# Redesigning a Minibinder Interface, Mutation by Mutation

Target, TlpA family protein disulfide reductase from Bacteria: MGRVSGRAVEMKRICWLIVAALLGACTPAPQFTDGTGKNLSLSALTGKPLLVNYFAPWCAPCLREMPRLNALAAEGQIAVVAINYDPTTPAELGQLATRYEIKVPLLIANADASLPFPRPGALPTSYLLDSEGKLKQTLVGELDQQQIEMLRAAASSLSH

Starting minibinder: PTEEEIYQQGREEYVQKLERMAASGDPGLQESARRRARFLLQQLRGEPPFYELFKDRVEALLQ

Modelled complex:
């Protein structure tokens, strides 16, 4: 009569489900929010070199460089994202992207985000990450066309 | 509109937002407005024409 054995098997299944639930509670917190209100992690943005650009709509040099960043991203060799510096809503991000012709993903960095780069003390500031999300270069100030060309060359090297 | 007019309008709108936050009667918004104004003033010093245009209004927010 194996009825006691059947109950022991069901207790093991219940114990296994509890362990699996605890493992699920360890998922990493996403670092960004996009213009639809969706949370994104930095790891979802890796896989090729990534340029993270901090910007604000009141920052003239930030706006001046944006067409060059759009063009760089459109070439497809380096991913580019923009982070709005100040607290804002997802709906406001969409409005900013349209108004200022920001054609790269425009994000908010979440307040408790763990990132491989600091919140910058000057705008614009850009961070170049390799395909594994490691910080390789910090670029403070407006990126002119010559600096975009150097980023293009650096990204090609990082894609090896 | 010219690029300069677009940039100036963007700053005007931001300064007006900070002024509304400061006038809100909400201590959290008032502190946020002061913090943002301090950073904006630092950035404006790197762009003298915009600094001269906005400095008095932005400095008033630091009180």
């Amino acid at each position: 009569m194996g009825r006691v054995s059947g109950r022991a098997v069901e207790m093991k299944r219940i114990c296994w489900l509890i362990v699996a639930a605890l493992l699920g509670a360890c998922t990493p917190a996403p670092q960004f929010t996009d213009g639809t209100g969706k949370n994104l992690s930095l790891s979802a943005l890796t896989g090729k070199p990534l340029l993270v650009n901090y910007f604000a709509p009141w920052c003239a040099p930030c706006l001046r460089e944006m067409p060059r960043l759009n063009a760089l991203a459109a070439e497809g060799q380096i991913a580019v994202v923009a982070i709005n510096y100040d607290p804002t809503t997802p709906a406001e991000l969409g409005q900013l992207a349209t108004r200022y012709e920001i054609k790269v993903p425009l994000l908010i960095a979440n307040a408790d985000a763990s990132l491989p780069f600091p919140r910058p003390g000057a705008l614009p500031t850009s961070y170049l990450l390799d395909s594994e999300g490691k910080l390789k270069q910090t670029l403070v100030g407006e990126l002119d066309q010559q600096q975009i060309e150097m980023l293009r060359a650096a990204a090609s090297s990082l894609s090896h | 509109p010219t690029e300069e007019e677009i940039y100036q309008q963007g700053r005007e709108e931001y300064v007006q937002k900070l002024e509304r936050m400061a006038a809100s009667g909400d201590p959290g918004l008032q502190e946020s407005a002061r913090r943002r104004a301090r950073f904006l003033l630092q950035q404006l010093r790197g762009e003298p024409p915009f600094y001269e245009l906005f400095k008095d209004r932005v400095e008033a927010l630091l009180q």

Every contact and every outcome below is a structure prediction model's opinion, not a laboratory result.

## Step 1: Gly10 to Trp and Leu40 to Tyr

Gly10, in the binder's first helix, made only slight contact with the target's Pro57, Trp58 and Tyr100. Leu40, in the second helix, rested against the target's Trp58. When both mutations were modeled together, the predicted complex with the target was strongly destabilized. The model gave no reliable placement for either new side chain. Trp is far bulkier than Gly, so crowding at position 10 was a plausible cause, but the pair was not separated. The starting design remained the working design.

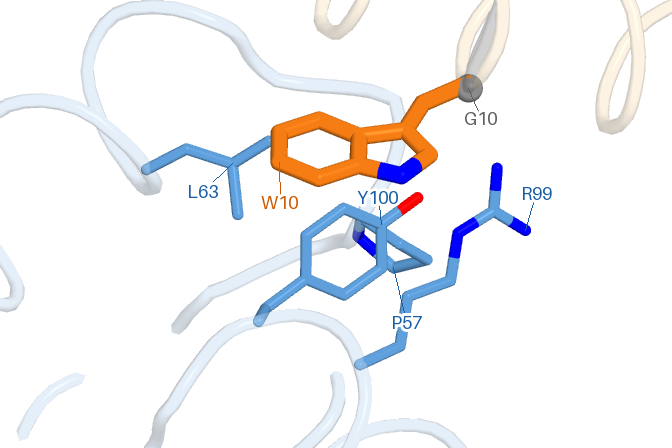
Close-up of Gly10 to Trp laid onto the earlier design's pose, with the old side chain in gray, the new one in orange, and the target's Pro57, Leu63, Arg99 and Tyr100 in blue. The close-ups each come from a single predicted structure, whose polar contacts are dashed; a bond that most other predictions lack is treated as absent in the text.

## Step 2: Tyr7 to Asn, Arg36 to Trp and Phe39 to Leu

Tyr7, in helix 1, lay against the target's Ala60, Leu63 and Arg64. In helix 2, Arg36 touched the target's Asp86 and hydrogen-bonded to the backbone of Pro87, while Phe39 contacted Trp58, Tyr85, Gly121, Ala122 and Leu123. Predicted affinity class for the triple mutation: severely compromised. No new contacts could be read with confidence. The set removed two aromatic rings and a positive charge near Asp86, which probably hurt, though the shares are unknown. The working design was unchanged.

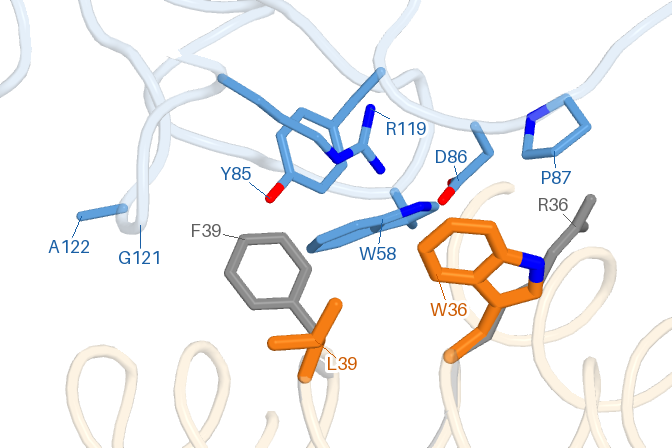
Close-up of Phe39 to Leu and Arg36 to Trp laid onto the earlier design's pose, with the target's Trp58, Tyr85, Asp86, Pro87, Arg119, Gly121 and Ala122.

## Step 3: Arg11 to Tyr, Glu13 to Asn and Gln43 to Trp

Arg11, in helix 1, touched the target's Trp58 and hydrogen-bonded to its backbone. Glu13, in the same helix, formed a salt bridge with the target's Arg99. Gln43, in helix 2, lay against Trp58 and Leu123 and hydrogen-bonded to the backbone of Leu123. When the three mutations were introduced, the complex with the target was predicted to be weaker. The new interface was too uncertain to interpret. Asn carries no charge to pair with Arg99, a likely contributor among three changes. The working design stayed as it was.

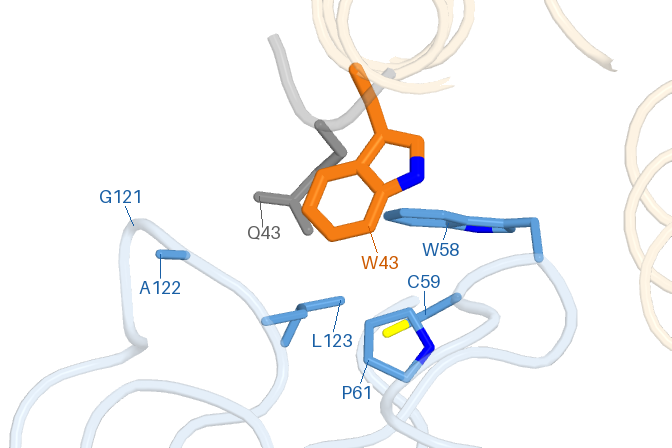
Close-up of Gln43 to Trp, with the target's Trp58, Cys59, Pro61, Gly121, Ala122 and Leu123.

## Step 4: Gln9 to Ala, Phe39 to Leu and Gln43 to Trp

Gln9, in helix 1, only grazed the target's Arg99. Phe39 and Gln43 held the same helix 2 contacts as before, centered on the target's Trp58 and Leu123. For this binder, the combination was predicted to hinder binding badly. Again the model settled on no dependable arrangement. Leu lacks the aromatic ring of Phe, and Trp lacks the amide of Gln, so both helix 2 changes may have cost something. The working design was kept.

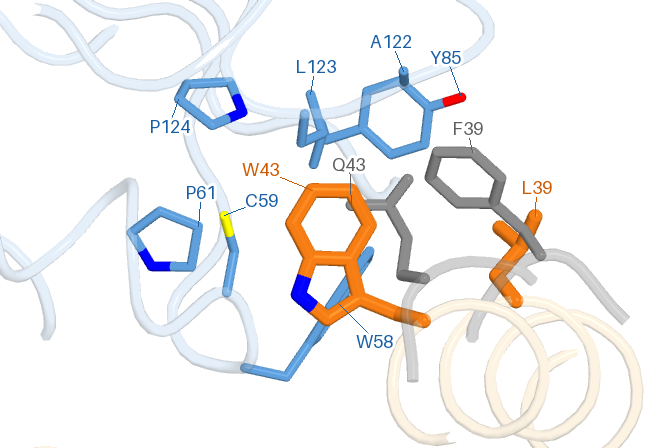
Close-up of Gln43 to Trp and Phe39 to Leu, with the target's Trp58, Cys59, Pro61, Tyr85, Ala122, Leu123 and Pro124.

## Step 5: Gly10 to Ala, Gln30 to Arg and Leu40 to Phe

Gly10 still had only slight contact with the target, and Leu40 rested on the target's Trp58. Gln30, in helix 2, had no steady contact with the target. Gly10 to Ala, Gln30 to Arg and Leu40 to Phe, predicted call: far better. Ala10 now sat against the target's Tyr100, Phe40 kept the Trp58 contact, and Arg30 still touched nothing steadily. A small nonpolar group at 10 and an aromatic ring at 40 probably suited these aromatic neighbors, but the three were never tested apart. All three mutations entered the working design.

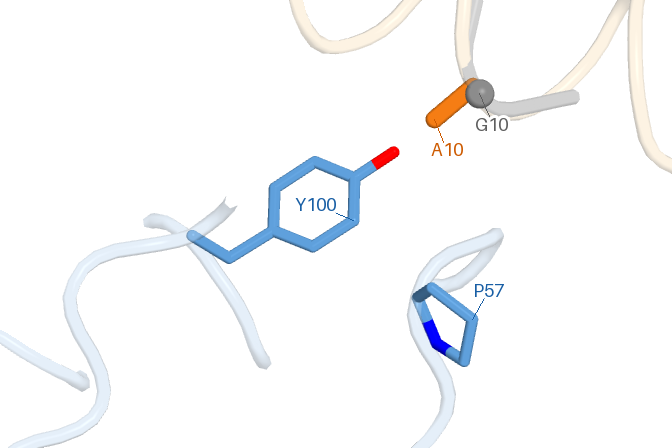
Close-up of Gly10 to Ala, with the target's Pro57 and Tyr100.

## Step 6: Tyr14 to Leu

Tyr14, in helix 1, touched the target's Trp58 and Asp86 and hydrogen-bonded to Asp86. With Leu there instead, the binder was expected to bind much less tightly. No trustworthy contacts emerged for Leu14. Because this mutation was made alone, the predicted loss belongs to it: Leu is nonpolar and cannot hydrogen-bond to Asp86 through its side chain, the likely reason. Tyr14 stayed in the working design.

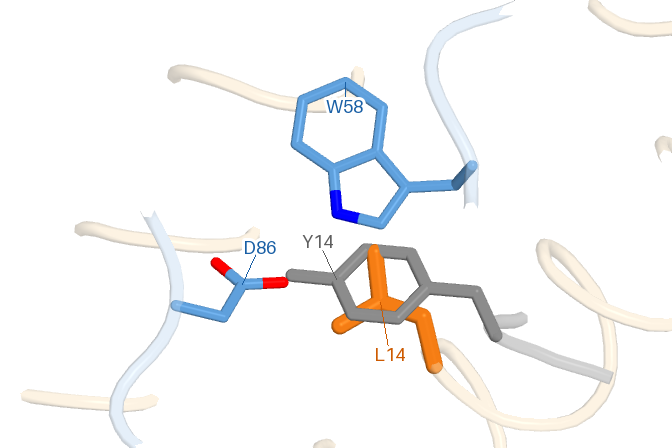
Close-up of Tyr14 to Leu, with the target's Trp58 and Asp86.

## Step 7: Tyr14 to Gly, Arg36 to Lys and Phe39 to Ser

Tyr14 and Phe39 held their earlier contacts. Arg36 now formed a salt bridge with the target's Asp86. When the three mutations were modeled, the predicted complex with the target was severely destabilized. The new side chains had no dependable placement. Gly and Ser are much smaller than the aromatics they replaced, so lost contact area was the probable problem. Lys keeps the positive charge, and its own effect could not be judged here. The working design did not change.

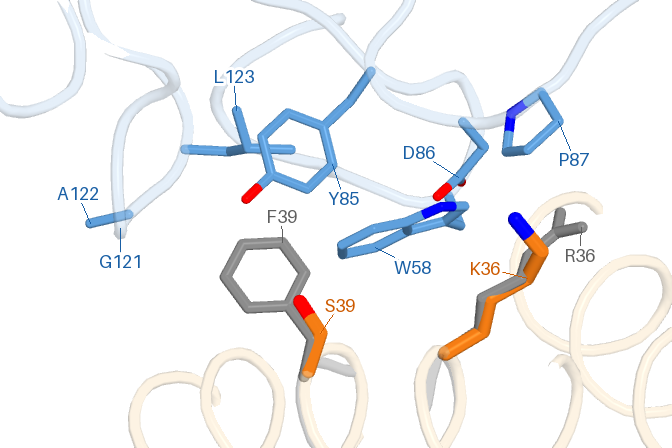
Close-up of Phe39 to Ser and Arg36 to Lys laid onto the earlier design's pose, with the target's Trp58, Tyr85, Asp86, Pro87, Gly121, Ala122 and Leu123.

## Step 8: Arg11 to His, Gln43 to Asn and Glu47 to Asn

Arg11 touched the target's Trp58 and hydrogen-bonded to its backbone. Gln43 contacted Trp58, Ala122 and Leu123, with a hydrogen bond to the backbone of Leu123. Glu47, in the loop after helix 2, brushed the target's Ala60, Pro61 and Arg64. Predicted affinity class for the trio: heavily compromised. The resulting contacts could not be read. Asn is shorter than Gln, so its reach toward Leu123 may have suffered, but no single change can be blamed. The working design was retained.

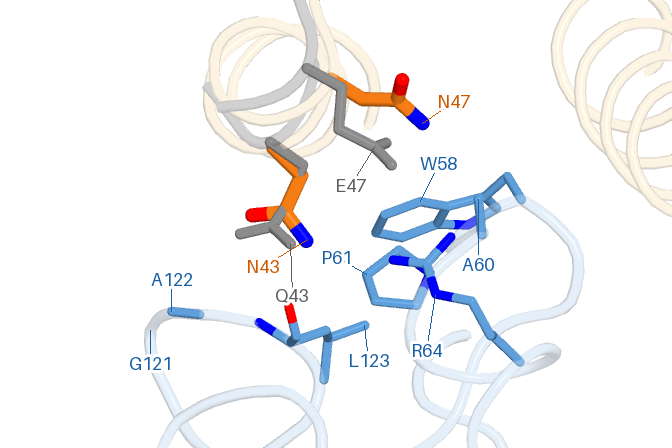
Close-up of Gln43 to Asn and Glu47 to Asn, with the target's Trp58, Ala60, Pro61, Arg64, Gly121, Ala122 and Leu123.

## Step 9: Phe39 to Trp

Phe39 touched five target residues: Trp58, Tyr85, Gly121, Ala122 and Leu123. When Trp was introduced alone, the complex with the target was predicted to be much weaker. The model offered no firm view of Trp39. Trp is aromatic too, so its larger size was the likelier difficulty at so crowded a position. Phe39 stayed in the working design.

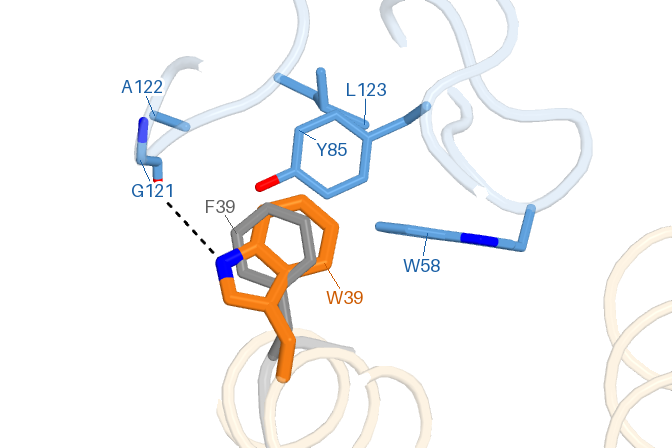
Close-up of Phe39 to Trp, with the target's Trp58, Tyr85, Gly121, Ala122 and Leu123.

## Step 10: Tyr14 to Asn and Arg36 to Tyr

Both old residues met the target's Asp86, Tyr14 by a hydrogen bond and Arg36 by a salt bridge; Tyr14 also touched Trp58. For this binder, the pair was predicted to hinder binding greatly. No reliable replacement contacts appeared. Neither new residue carries a positive charge to pair with Asp86, which probably mattered, though the two effects remain mixed. The working design stood.

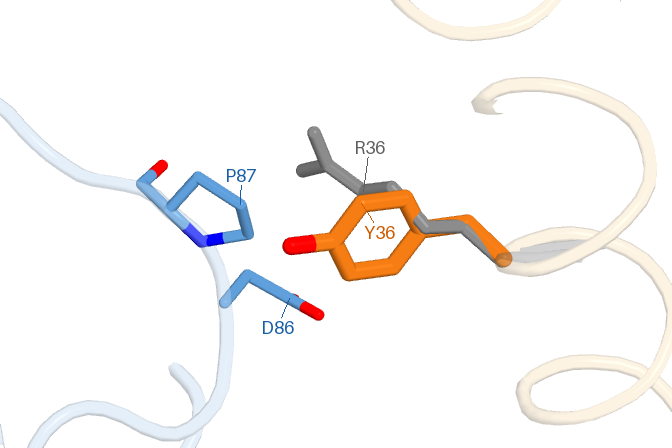
Close-up of Arg36 to Tyr laid onto the earlier design's pose, with the target's Asp86 and Pro87.

## Step 11: Ala10 to Leu and Glu13 to Arg

Ala10 sat against the target's Tyr100, and Glu13 held its salt bridge with the target's Arg99. Ala10 to Leu with Glu13 to Arg, predicted call: far worse. The new contacts were unresolved. Arg13 would bring a positive charge toward the positive Arg99, a likely source of repulsion, while the part played by the larger Leu10 is unknown. Neither mutation was carried forward.

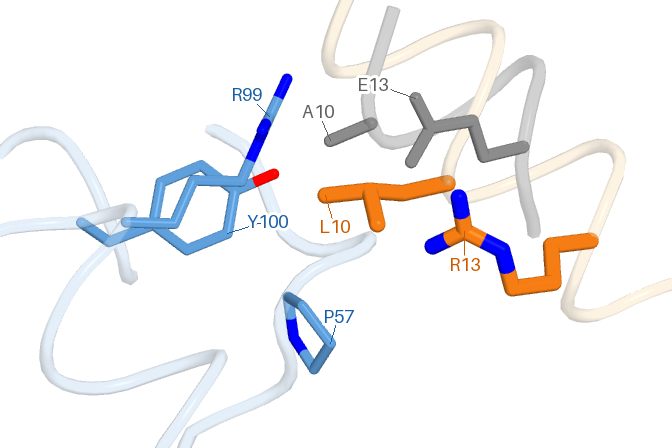
Close-up of Ala10 to Leu and Glu13 to Arg, with the target's Pro57, Arg99 and Tyr100.

## Step 12: Tyr7 to Leu, Ala10 to Gly and Phe39 to Trp

Tyr7 lay against the target's Ala60, Leu63 and Arg64, Ala10 against Tyr100, and Phe39 in its five-residue contact. With all three mutations, the binder was expected to bind far less tightly. Once more the model showed no clear interface. Phe39 to Trp alone had already brought a large predicted loss, so it could account for much of this one; the other two changes remain unresolved. The working design was unchanged.

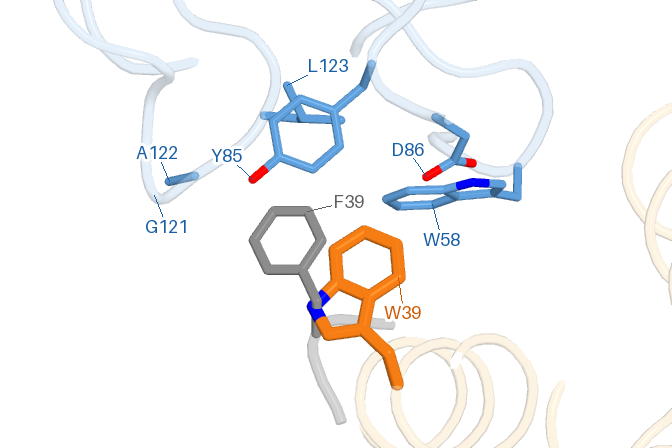
Close-up of Phe39 to Trp, with the target's Trp58, Tyr85, Asp86, Gly121, Ala122 and Leu123.

## Step 13: Arg11 to Leu

Arg11 touched the target's Trp58 and hydrogen-bonded to its backbone. When Leu was modeled there alone, the predicted complex with the target was stabilized. Leu11 kept the contact with Trp58 without that hydrogen bond. Elsewhere, the binder's Glu47 now rested on the target's Pro61, and its Phe50, in helix 3, on Ala60. A nonpolar side chain probably suited the largely nonpolar Trp58 better than a charged one. Leu11 joined the working design.

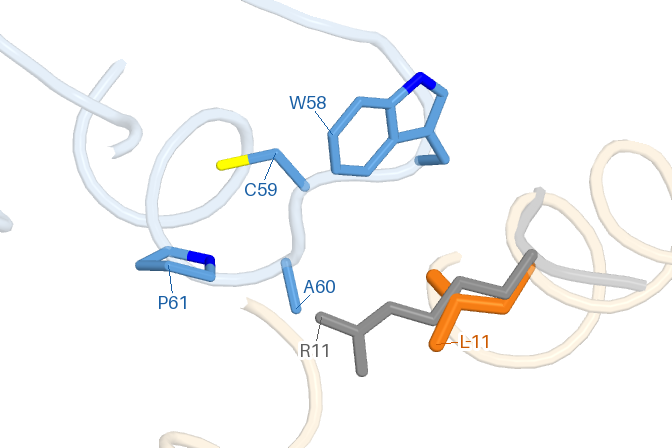
Close-up of Arg11 to Leu, with the target's Trp58, Cys59, Ala60 and Pro61.

## Step 14: Gln9 to Phe and Glu47 to Phe

Gln9 still only skimmed the target's Arg99. Glu47 touched the target's Pro61 and formed a salt bridge with Arg64. Predicted affinity class for the pair: severely compromised. Neither Phe could be placed with confidence. Phe has no charge to pair with Arg64, a probable part of the loss, but Gln9 changed too. The working design kept both original residues.

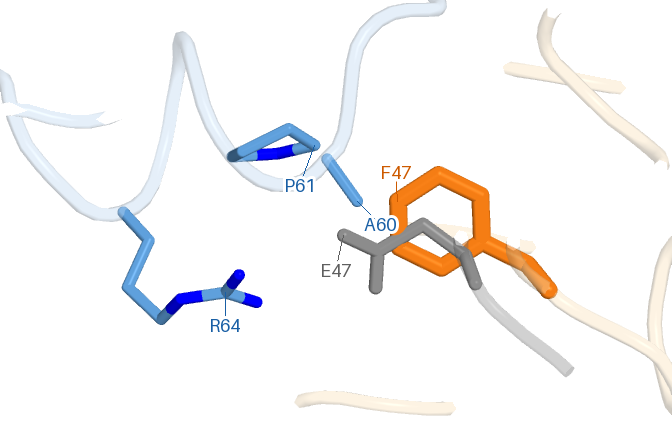
Close-up of Glu47 to Phe, with the target's Ala60, Pro61 and Arg64.

## Step 15: Ile6 to Val, Arg36 to Val and Phe40 to Arg

Ile6, in helix 1, lay against the target's Tyr100. Arg36 was paired with Asp86, and Phe40 rested on Trp58. When these mutations were introduced, the complex with the target was predicted to be much weaker. No stable contacts could be assigned. Val36 cannot pair with Asp86, and Arg40 puts a charge where an aromatic ring had been; either may have contributed. The working design was retained.

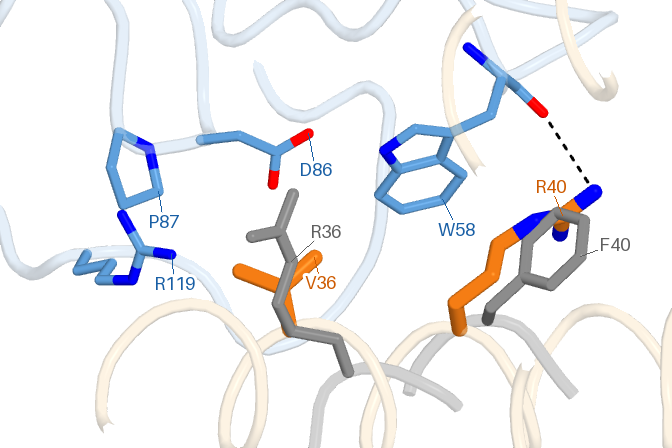
Close-up of Arg36 to Val and Phe40 to Arg, with the target's Trp58, Asp86, Pro87 and Arg119.

## Step 16: Glu13 to Ala and Glu47 to Gln

Glu13 was paired with the target's Arg99, and Glu47 with Arg64 while also touching Pro61. For this binder, the two mutations together were predicted to hinder binding severely. This time the contacts were readable: Ala13 had no steady partner, and Gln47 kept Pro61 but lost the salt bridge. Removing two negative charges that faced positive target residues was the likely reason, with the shares unsettled. Both Glu residues stayed in the working design.

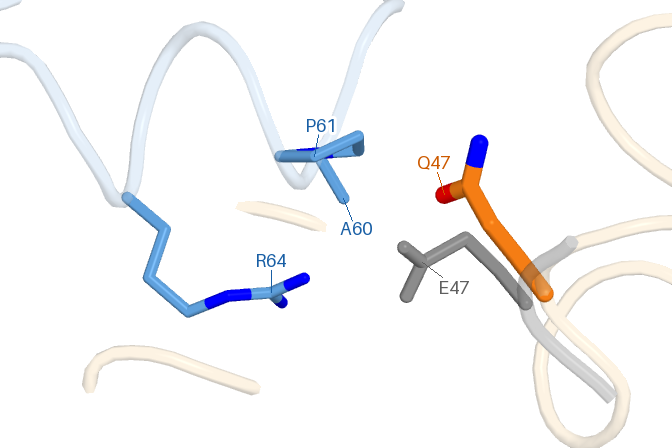
Close-up of Glu47 to Gln, with the target's Ala60, Pro61 and Arg64.

## Step 17: Leu11 to Ile and Val15 to Leu

Leu11 rested on the target's Trp58, while Val15, also in helix 1, had no steady contact with the target. Leu11 to Ile with Val15 to Leu, predicted call: better. Ile11 kept the Trp58 contact, and Leu15 still had no steady one. The listed contacts therefore do not explain the gain, nor which mutation supplied it. Both were carried into the working design.

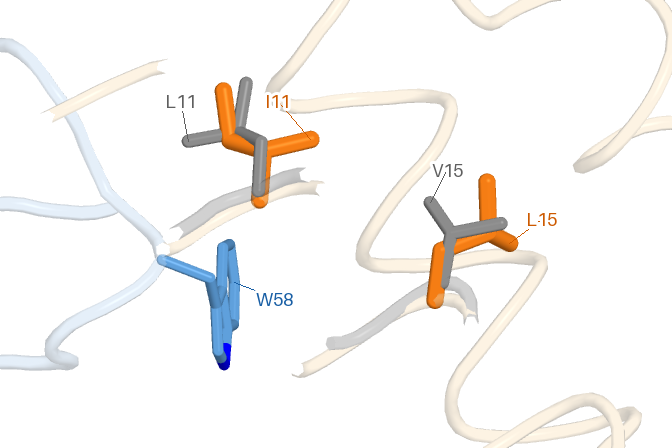
Close-up of Leu11 to Ile and Val15 to Leu, with the target's Trp58.

## The final design

The working design after step 17 was the best overall, and was predicted to be far better than the start. It carried Ala10, Ile11, Leu15, Arg30 and Phe40.

Final minibinder: PTEEEIYQQAIEEYLQKLERMAASGDPGLRESARRRARFFLQQLRGEPPFYELFKDRVEALLQ

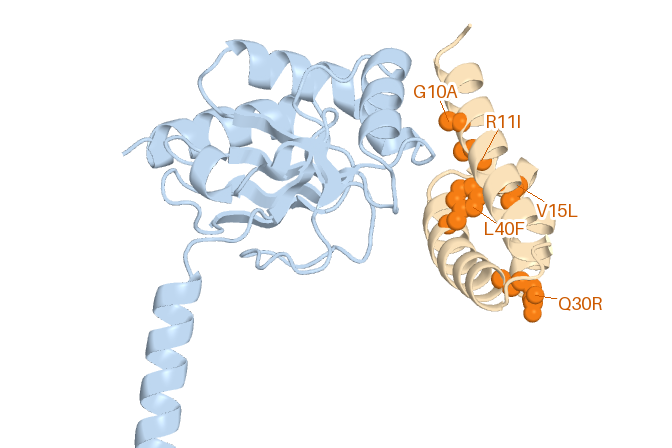
The whole final complex, with the target in pale blue, the binder in pale orange, and the side chains that differ from the start as orange spheres.

## What this target wants from a binder

The predictions favor a nonpolar and aromatic center around the target's Trp58, ringed by matched charges. Phe39 is the firmest lesson: Trp alone brought a large predicted loss, and Leu and Ser fared badly in company. Position 40 favors Phe, with Tyr and Arg both appearing in losing sets. Position 11 favors Leu or Ile; Tyr and His appeared only in losing combinations.

Tyr14 is best kept for its contacts with Trp58 and Asp86, since Leu alone failed in the model. Position 10 seems to want something small: Ala sat in a winning set, while Trp, Leu and a return to Gly sat in losing ones.

At the edges, the predictions favor Glu13 facing Arg99, Glu47 facing Arg64, and Arg36 facing Asp86. Every replacement tried there came with other changes, so each residue's own weight is uncertain. Even Lys36, which kept its charge, was in a losing set. Gln43, with its hydrogen bond to the backbone of Leu123, also looks worth keeping, as do Ile6 and Tyr7, with the same caution.

What to avoid, on these predictions, is resizing Phe39, placing bulk at position 10, or giving up charges that face opposite charges on the target.